# Fitting a nanobody to the sheet of NapD

The strands of NapD, a chaperone from Pseudomonadota, pose a mixed chemical problem. Valine, isoleucine and tyrosine lie close to glutamates and histidines, so a binder has to cover greasy surface without cutting polar groups off from water or other hydrogen-bond partners.

The target sequence: MSHEQTEDEGYIGCIVGAVVQLKPDTATETGQQLAACAGVEIHGEDEQSRLVITMEAATSKAALKLTEQIQNMDGVLSVTPVYQHCEENQQQDQQGGWKWR

The starting nanobody: QVQLVESGGGLVQPGGSLRLSCAASGSTFITLIMGWYRQAPGKQRELVAHITSRGSTRYADSVKGRFTISRDNAKNTVYLQMNSLKPEDTAVYYCNEKSFKVSLGPPIKAEEYDSWGQGTQVTVSS

This is the structural model for those sequences.
Amino acid sequence: MSHEQTEDEGYIGCIVGAVVQLKPDTATETGQQLAACAGVEIHGEDEQSRLVITMEAATSKAALKLTEQIQNMDGVLSVTPVYQHCEENQQQDQQGGWKWR
Amino acid sequence: QVQLVESGGGLVQPGGSLRLSCAASGSTFITLIMGWYRQAPGKQRELVAHITSRGSTRYADSVKGRFTISRDNAKNTVYLQMNSLKPEDTAVYYCNEKSFKVSLGPPIKAEEYDSWGQGTQVTVSS
């Protein structure tokens, strides 16, 4: 177990859904690197080397840093956030605890 | 449409234990959070426990150390192990799932879903 305590009592952090465009010729390799990133889960891939991922981070700032980290990976062309849920921020809860459309 | 089916509620003595189950069916949506809320008569529905798809958990202060949420990804089922039950735990317990689906078409867009079960009664009484 890591020495970092999970003391997020009453808070799960931020979960961000994103679409990642990979370079096709290295997509398998880059996808494996993405899956190894802490807080990242891959949910699907299309025939154009686009991945649907989720990023789980302790804060929205940490989620932004993770997004930038992924954008800077070799073989990643772009990261497009499409969904966000953060339980820490009251402003994101003002519509009933979720930002649903 | 995701459908959530709760089971495991019932009547139990103080100090006893119950295990609630919630099975989700009918969807390939990306599940973000599953969990349990409860509502006692005359009170607002309150969070009991959440678990993310990666296993991160959140508990209400009143249940920490007594309740444990867990998940079986193969069965798409979330569990709530409730130990050391107290009369104040008496409530209807509701399963909840927050999920989304991504369309890659043009345009790229997400559709969000917030699904609730019908509830299972837990009564802690002598």

Every structure and binding effect here is computed, not measured. Each step makes two substitutions in the incumbent, the best design so far. Numbering runs sequentially along each chain and follows no antibody scheme. Target residues are always marked as such, and the rest belong to the nanobody, whose binding loops are CDR1, CDR2 and CDR3.

## CDR3 and the face of the sheet

Step 1. Phe100 rests on target Gly17, Thr54 and Tyr83. Leu104 touches target Val19 and Asp46, and its backbone hydrogen-bonds to target Arg50. What do F100W and L104M do?

Prediction: The effect is neutral, and the starting design stays. Trp100 adds target Val52 and Val82 in a shifted pose, while Met104 keeps the backbone bond but leaves target Asp46. A wider reach brings no evident net benefit.

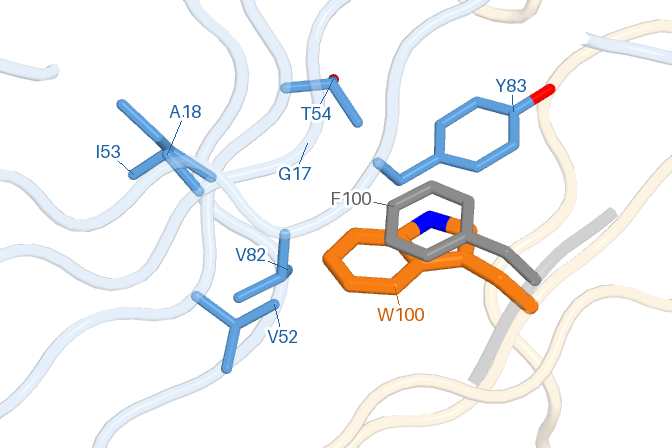
F100W near target Gly17, Val52 and Tyr83, with the old side chain gray, the new one orange and target residues blue. Each close-up shows one of several predicted models, with close polar atoms joined by dashes; the discussion ignores those that don't recur across predictions.

Step 2. Glu112 lies against target Tyr83 and Trp100. What if F100W comes with E112D?

Prediction: This pairing has a negative effect. The new tryptophan again spreads across the sheet, while Asp112 keeps only target Tyr83. The shorter acid may be the problem, although the pose also moves.

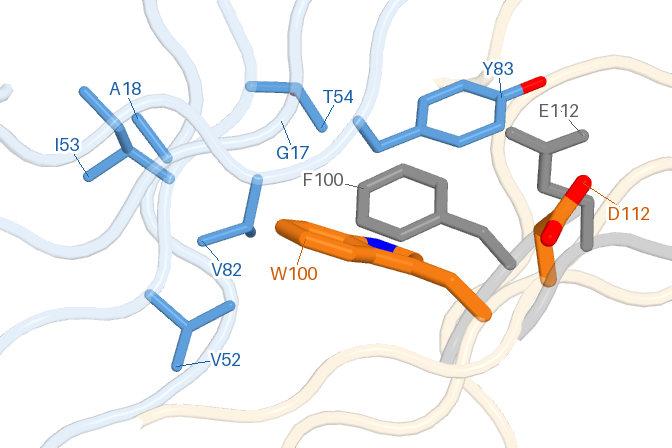
F100W and E112D, with target Gly17, Val82 and Tyr83.

## CDR1, CDR2 and the acidic edge

Step 3. Ile30 in CDR1 touches target His43, while Tyr113 in CDR3 has no lasting contact. How do I30L and Y113D fare?

Prediction: They come out neutral and are dropped. Leu30 still meets target His43 and Asp113 stays unengaged, which suggests that either aliphatic side chain serves at position 30.

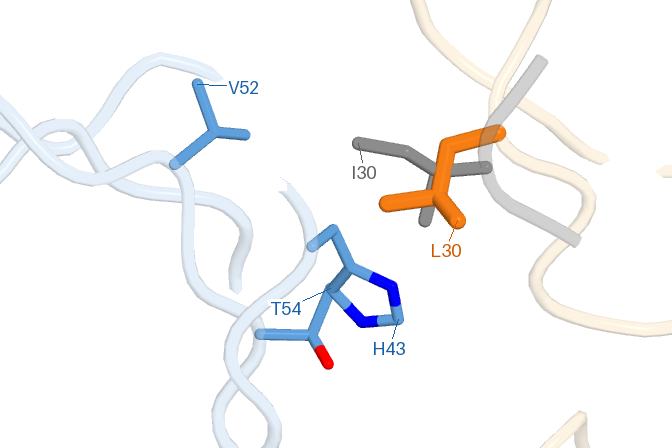
I30L beside target His43, Val52 and Thr54.

Step 4. Arg54 in CDR2 contacts target Gly39 and Glu56 and hydrogen-bonds to the backbone of target Val40. What follows from R54G, with Y113F at the unengaged position?

Prediction: The net effect is neutral, leaving the incumbent in place. Gly54 bonds to target Glu56 through its backbone, and Phe113 finds no steady partner. The arginine appears dispensable despite the acids nearby.

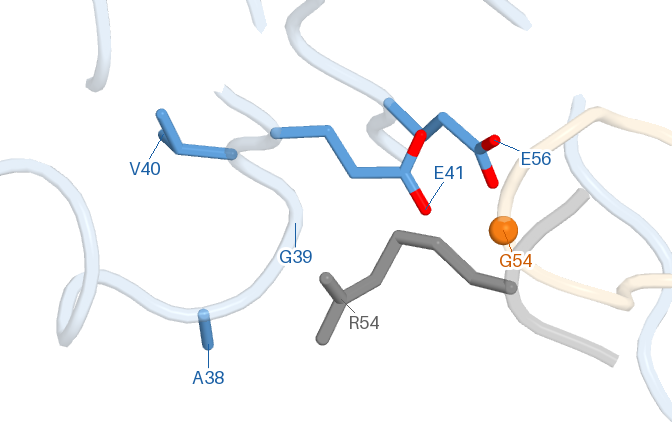
R54G near target Gly39, Val40 and Glu56.

Step 5. Thr52 in CDR2 touches target Ile12 and hydrogen-bonds to target Glu56, which Arg54 also contacts. What about T52N with R54L?

Prediction: The effect is positive, and both substitutions enter the incumbent. Asn52 bonds to the backbone of target Ile12, and Leu54 lies against target Gly13 and Glu56. As the pose shifts, Ser53 gains a bond to that glutamate. The loop may sit better overall, but neither substitution can claim the credit alone.

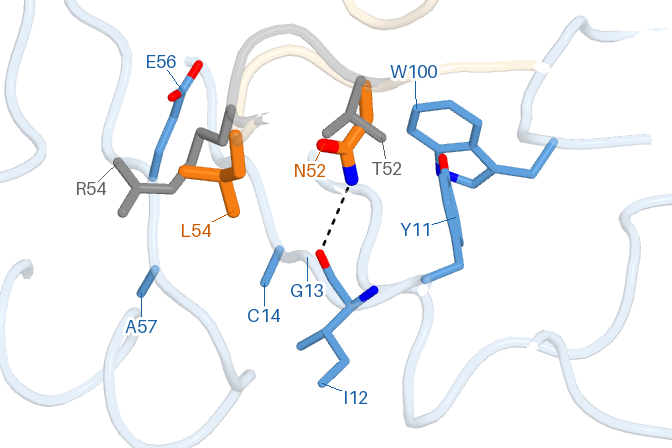
T52N and R54L near target Ile12, Gly13 and Glu56, with the old binder laid onto the new pose.

## Around target Tyr83 and Ile12

Step 6. Ile30 now touches target His43 and Thr54, and Phe100 covers target Gly17 and Tyr83. What happens with I30Y and F100V?

Prediction: A large negative effect follows. Tyr30 retains only target His43, and Val100 only target Tyr83. Glycine leaves room on a sheet for a partner's side chain, and valine is probably too short to fill it.

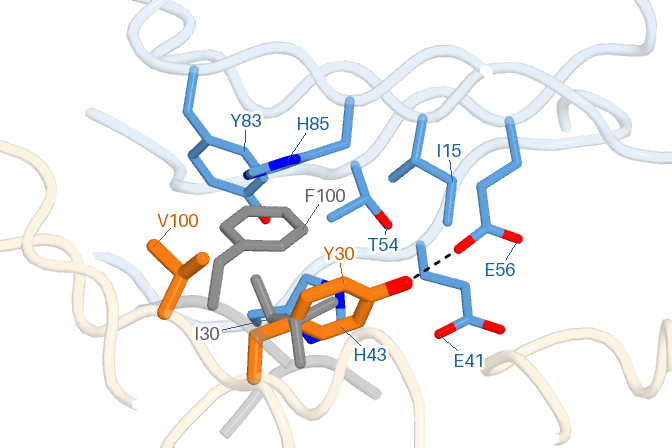
I30Y and F100V, with target His43, Thr54 and Tyr83.

Step 7. Ser99 makes no steady contact, while its neighbor Phe100 sits on target Gly17 and Tyr83. Where do S99G and F100W lead?

Prediction: The effect is strongly negative, and no reliable binding arrangement emerges. Tryptophan is tolerated in step 1, so one possibility is that glycine loosens the loop that must position the larger ring.

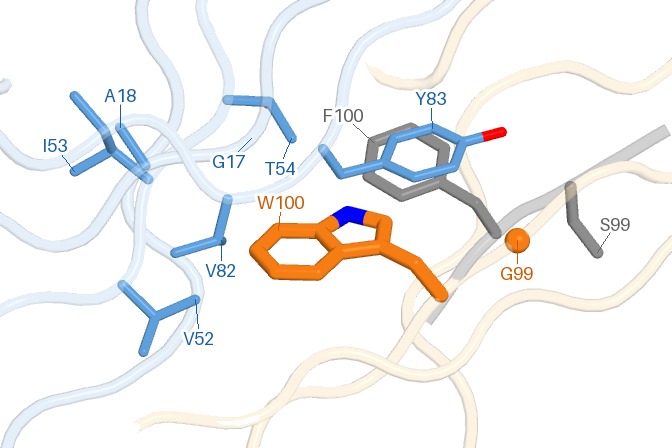
S99G and F100W, with target Gly17, Val52 and Tyr83.

Step 8. Leu32 in CDR1 contacts target Ile15 and Tyr83, and Asn52 bonds to the backbone of target Ile12. What comes of shrinking both through L32V and N52S?

Prediction: The pair has a positive effect and is carried forward. Val32 keeps both partners, while Ser52 touches target Ile12 and bonds to target Glu56. Ile33 regains contact with target Ile12, Ile15 and His85, so the smaller side chains may let CDR1 settle closer.

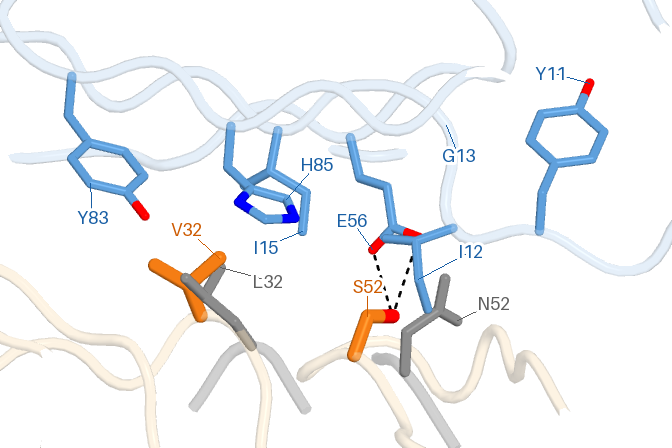
L32V and N52S among target Ile12, Ile15, Glu56 and Tyr83.

Step 9. Arg58 in CDR2 forms a salt bridge with target Glu87, and Phe100 spans target Gly17, Thr54 and Tyr83. How does the design respond to R58F and F100V?

Prediction: The effect is negative. Phe58 trades the salt bridge for contact with target Gly10 and Tyr11, and Val100 reaches only target Tyr83. The bridge also disappears in steps 3 and 5 without a net penalty, making the lost ring at 100 the likelier cause.

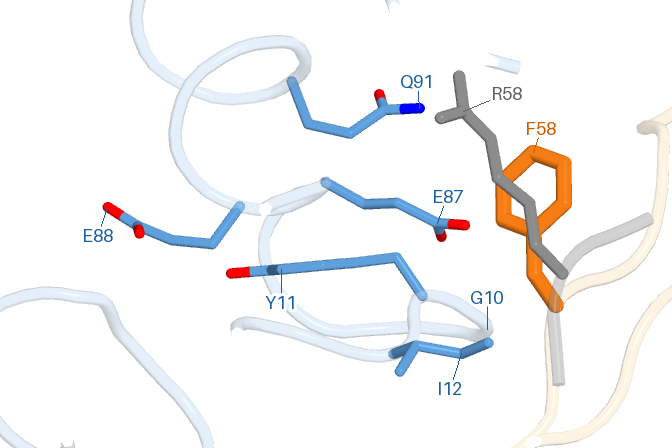
R58F near target Gly10, Tyr11 and Glu87.

Step 10. Phe100 has those same partners, and Leu104 meets target Val19 and Asp46 while bonding to target Arg50. What do F100E and L104I bring?

Prediction: Their effect is negative, and large. Glu100 holds only target Tyr83, while Ile104 gains target Val52 but loses target Val19 and the backbone bond. Placing a charge on this largely nonpolar patch is probably costly, and the branching of isoleucine may add to the cost.

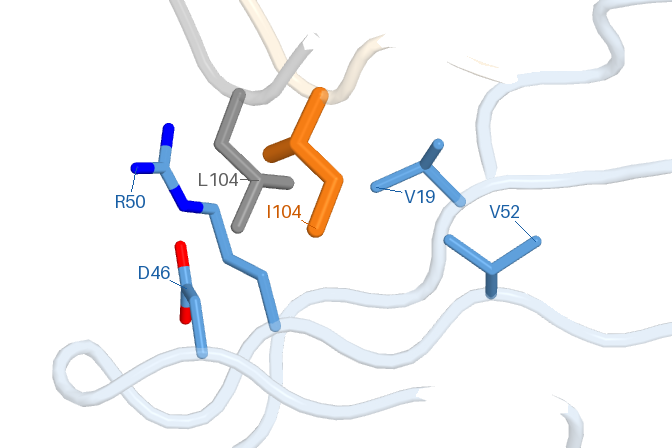
L104I among target Val19, Asp46, Arg50 and Val52.

## CDR2 and the target's glutamates

Step 11. Ser52 touches target Ile12 and bonds to target Glu56, while Lys109 in CDR3 grazes target Val82. Do S52T and K109T matter?

Prediction: The effect is neutral, so the incumbent stands. Thr52 preserves the hydrogen bond and adds target Ile15, and Thr109 has no stable contact. Either small hydroxyl side chain seems to suit position 52.

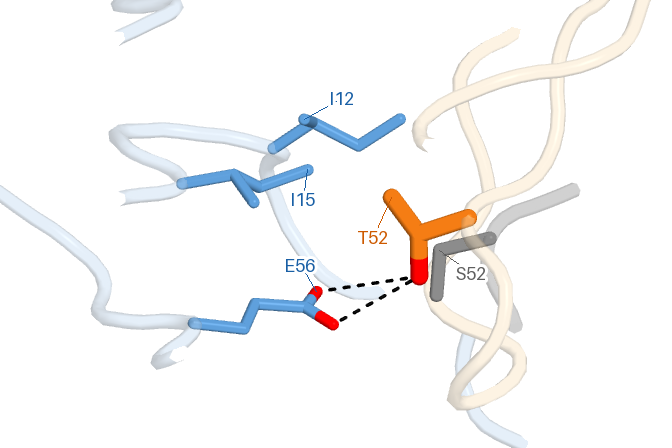
S52T beside target Ile12, Ile15 and Glu56.

Step 12. Ser52 bonds to target Glu56, and Leu104 sits among target Val19, Asp46 and Arg50. What if S52D and L104R put charges at both sites?

Prediction: The result is strongly negative. With no dependable pose, there are no contacts to explain it. Repulsion is plausible, since aspartate would approach target Glu56 and arginine would approach target Arg50.

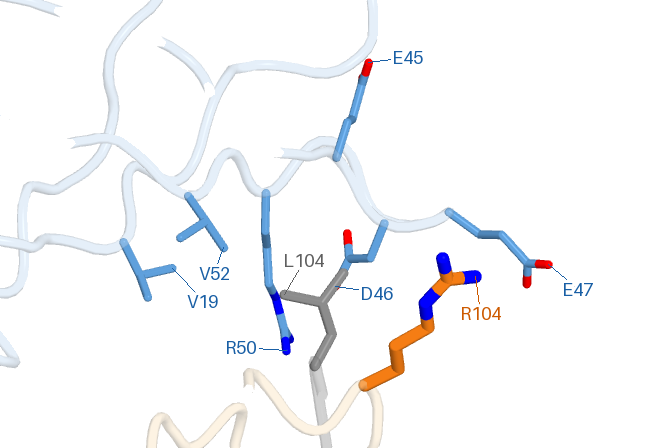
L104R with target Val19, Asp46 and Arg50.

Step 13. Ser52 and Ser53 hydrogen-bond to target Glu56 and Glu41, respectively. How do S52I and S53T play out?

Prediction: Together they have a negative effect. Ile52 contacts target Gly13 and Glu87, and Thr53 only brushes target Ile15 and Glu56. Both hydrogen bonds vanish, as does the one from Ser56 to target Glu56, which may leave the acids poorly compensated for lost water.

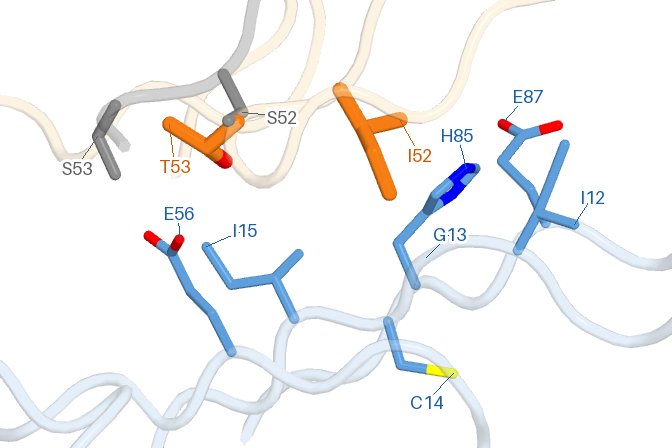
S52I and S53T near target Gly13, Ile15, Glu56 and Glu87.

Step 14. Ile33 lies on target Ile12, Ile15 and His85, and Ser53 bonds to target Glu41. What is the effect of I33V with S53I?

Prediction: It is neutral, and neither is kept. Val33 loses target Ile15, Ile53 has no regular partner, and Val32 picks up target His85. The bond from Ser53 therefore looks optional, pointing toward position 52 as the trouble in step 13.

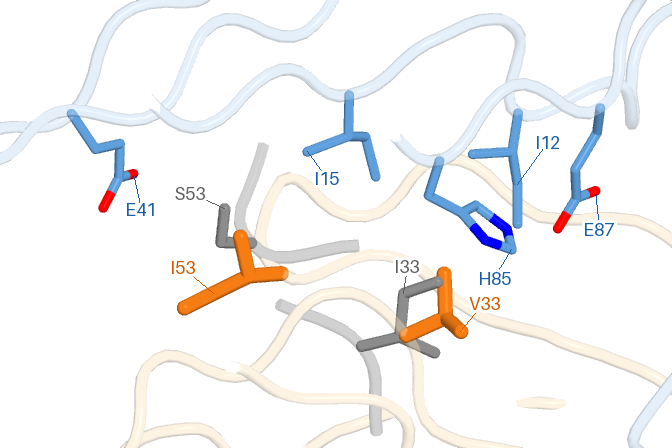
I33V and S53I, with target Ile12, Ile15, Glu41 and His85.

Step 15. His50 in CDR2 touches target Ile12 and bonds to target Glu87, while Glu112 leans on target Tyr83. What changes with H50N and E112M?

Prediction: A neutral effect leaves the incumbent as it is. Asn50 keeps the hydrogen bond and Met112 keeps the tyrosine contact. Taken with step 2, this hints that length matters more than charge at 112.

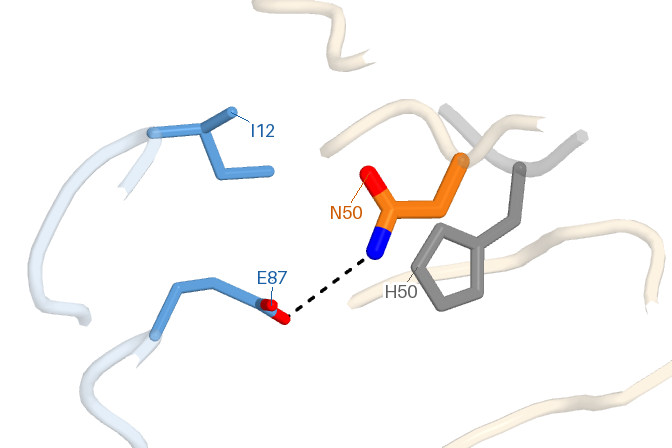
H50N beside target Ile12 and Glu87.

Step 16. Ile30 contacts target His43, and Ser56 touches target Ile12 while bonding to target Glu56. Where do I30S and S56Y take the design?

Prediction: The effect comes out negative. Ser30 still meets target His43, and Tyr56 lies against target Ile12 and Glu56 without the hydrogen bond. Less nonpolar surface at 30 or extra bulk at 56 could be responsible.

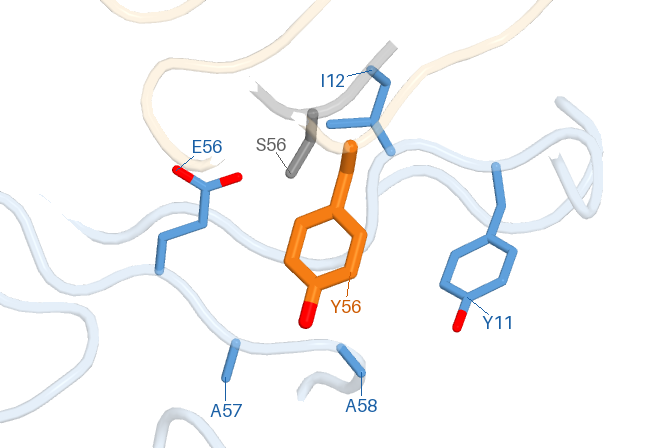
S56Y near target Tyr11, Ile12 and Glu56.

Step 17. Thr31 in CDR1 has no consistent contact, and Ser53 bonds to target Glu41. What do T31S and S53Y do?

Prediction: The effect is positive, making this the new incumbent. Tyr53 lies against target Glu41 and His43, and the backbones of Tyr53 and Leu54 both bond to target Glu56, while Ser56 gives up its bond there. Ser31 remains unengaged, so the ring is the likelier contributor, though it is not tested alone.

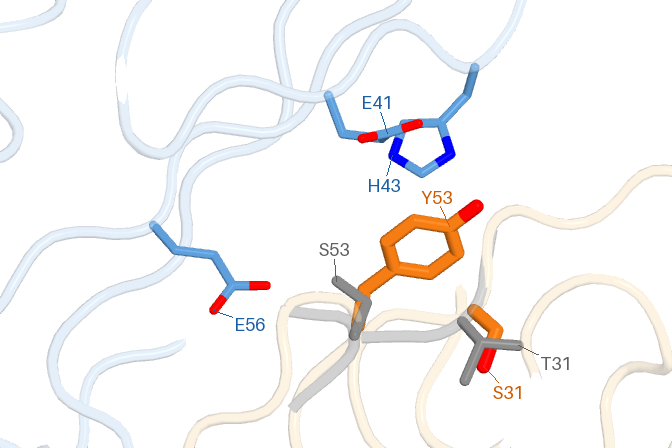
S53Y and T31S, with target Glu41, His43 and Glu56.

## Across the central strands

Step 18. In CDR3, Ser99 skims target Tyr83 and Val102 rests on target Val52. How do S99Y and V102G turn out?

Prediction: They have a large negative effect. Neither new residue holds a steady contact. Glycine removes a nonpolar contact and may make the loop floppier, while tyrosine could disturb its shape.

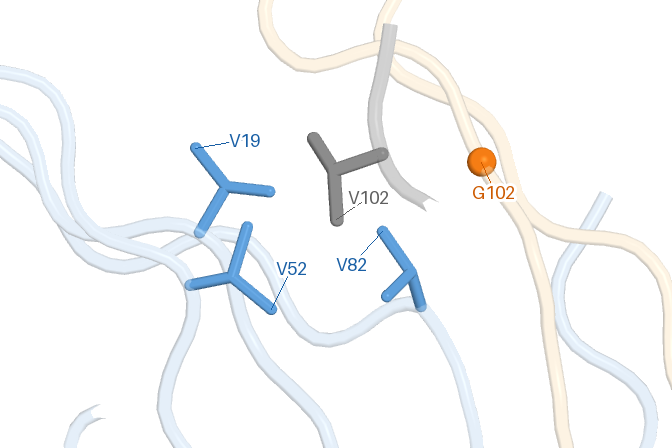
V102G near target Val19, Val52 and Val82.

Step 19. Ser52 bonds to target Glu56, and Phe100 covers target Gly17, Thr54 and Tyr83. What results from S52R and F100E?

Prediction: The effect is strongly negative, and the binder cannot be placed with confidence. Arginine may be too bulky for position 52 despite the nearby acid, and glutamate probably suits the sheet as poorly as it appears to in step 10.

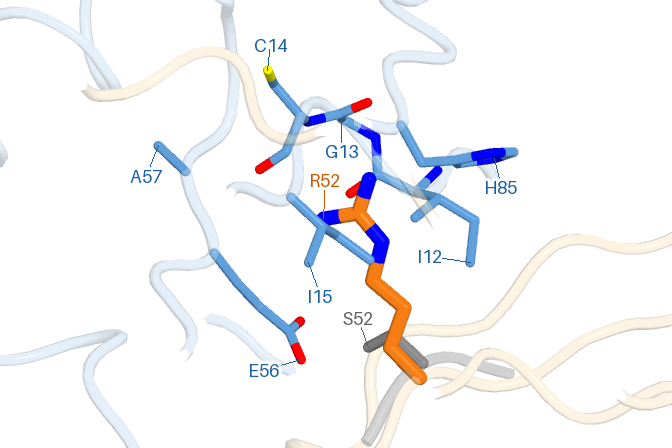
S52R near target Ile12, Ile15 and Glu56, with the variant laid onto the earlier design's pose.

## The whole interface

The best design is the incumbent from step 17, carrying T31S, L32V, T52S, S53Y and R54L relative to the start. It is predicted to be far better than the starting nanobody, and its interface is modelled with confidence.

Its sequence: QVQLVESGGGLVQPGGSLRLSCAASGSTFISVIMGWYRQAPGKQRELVAHISYLGSTRYADSVKGRFTISRDNAKNTVYLQMNSLKPEDTAVYYCNEKSFKVSLGPPIKAEEYDSWGQGTQVTVSS

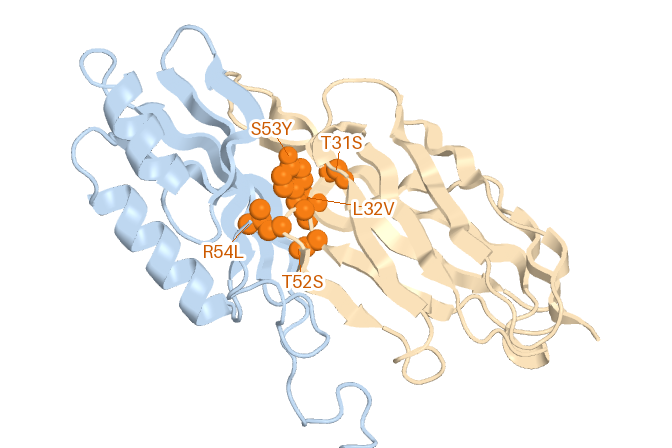
The final complex, with NapD pale blue, the nanobody pale orange and side chains that differ from the start as orange spheres.

Because substitutions come in pairs, the preferences of single positions remain inferences. Over the sheet, the predictions favor nonpolar cover: Phe100 on target Gly17, Thr54 and Tyr83, Val102 on target Val52, and Leu104 on target Val19 with its backbone bonded to target Arg50. Aliphatic residues at 30, 32 and 33 extend that cover to target His43, Ile15 and His85, and a long side chain at 112 meets target Tyr83.

Along the acidic edge, they favor a small hydrogen-bond donor at 52, with tyrosine at 53 and leucine at 54 offering their backbones to target Glu56. Histidine or asparagine at 50 supplies a partner for target Glu87. They disfavor designs with a small or acidic residue at 100, a bulky or charged one at 52, or glycine at 99 or 102.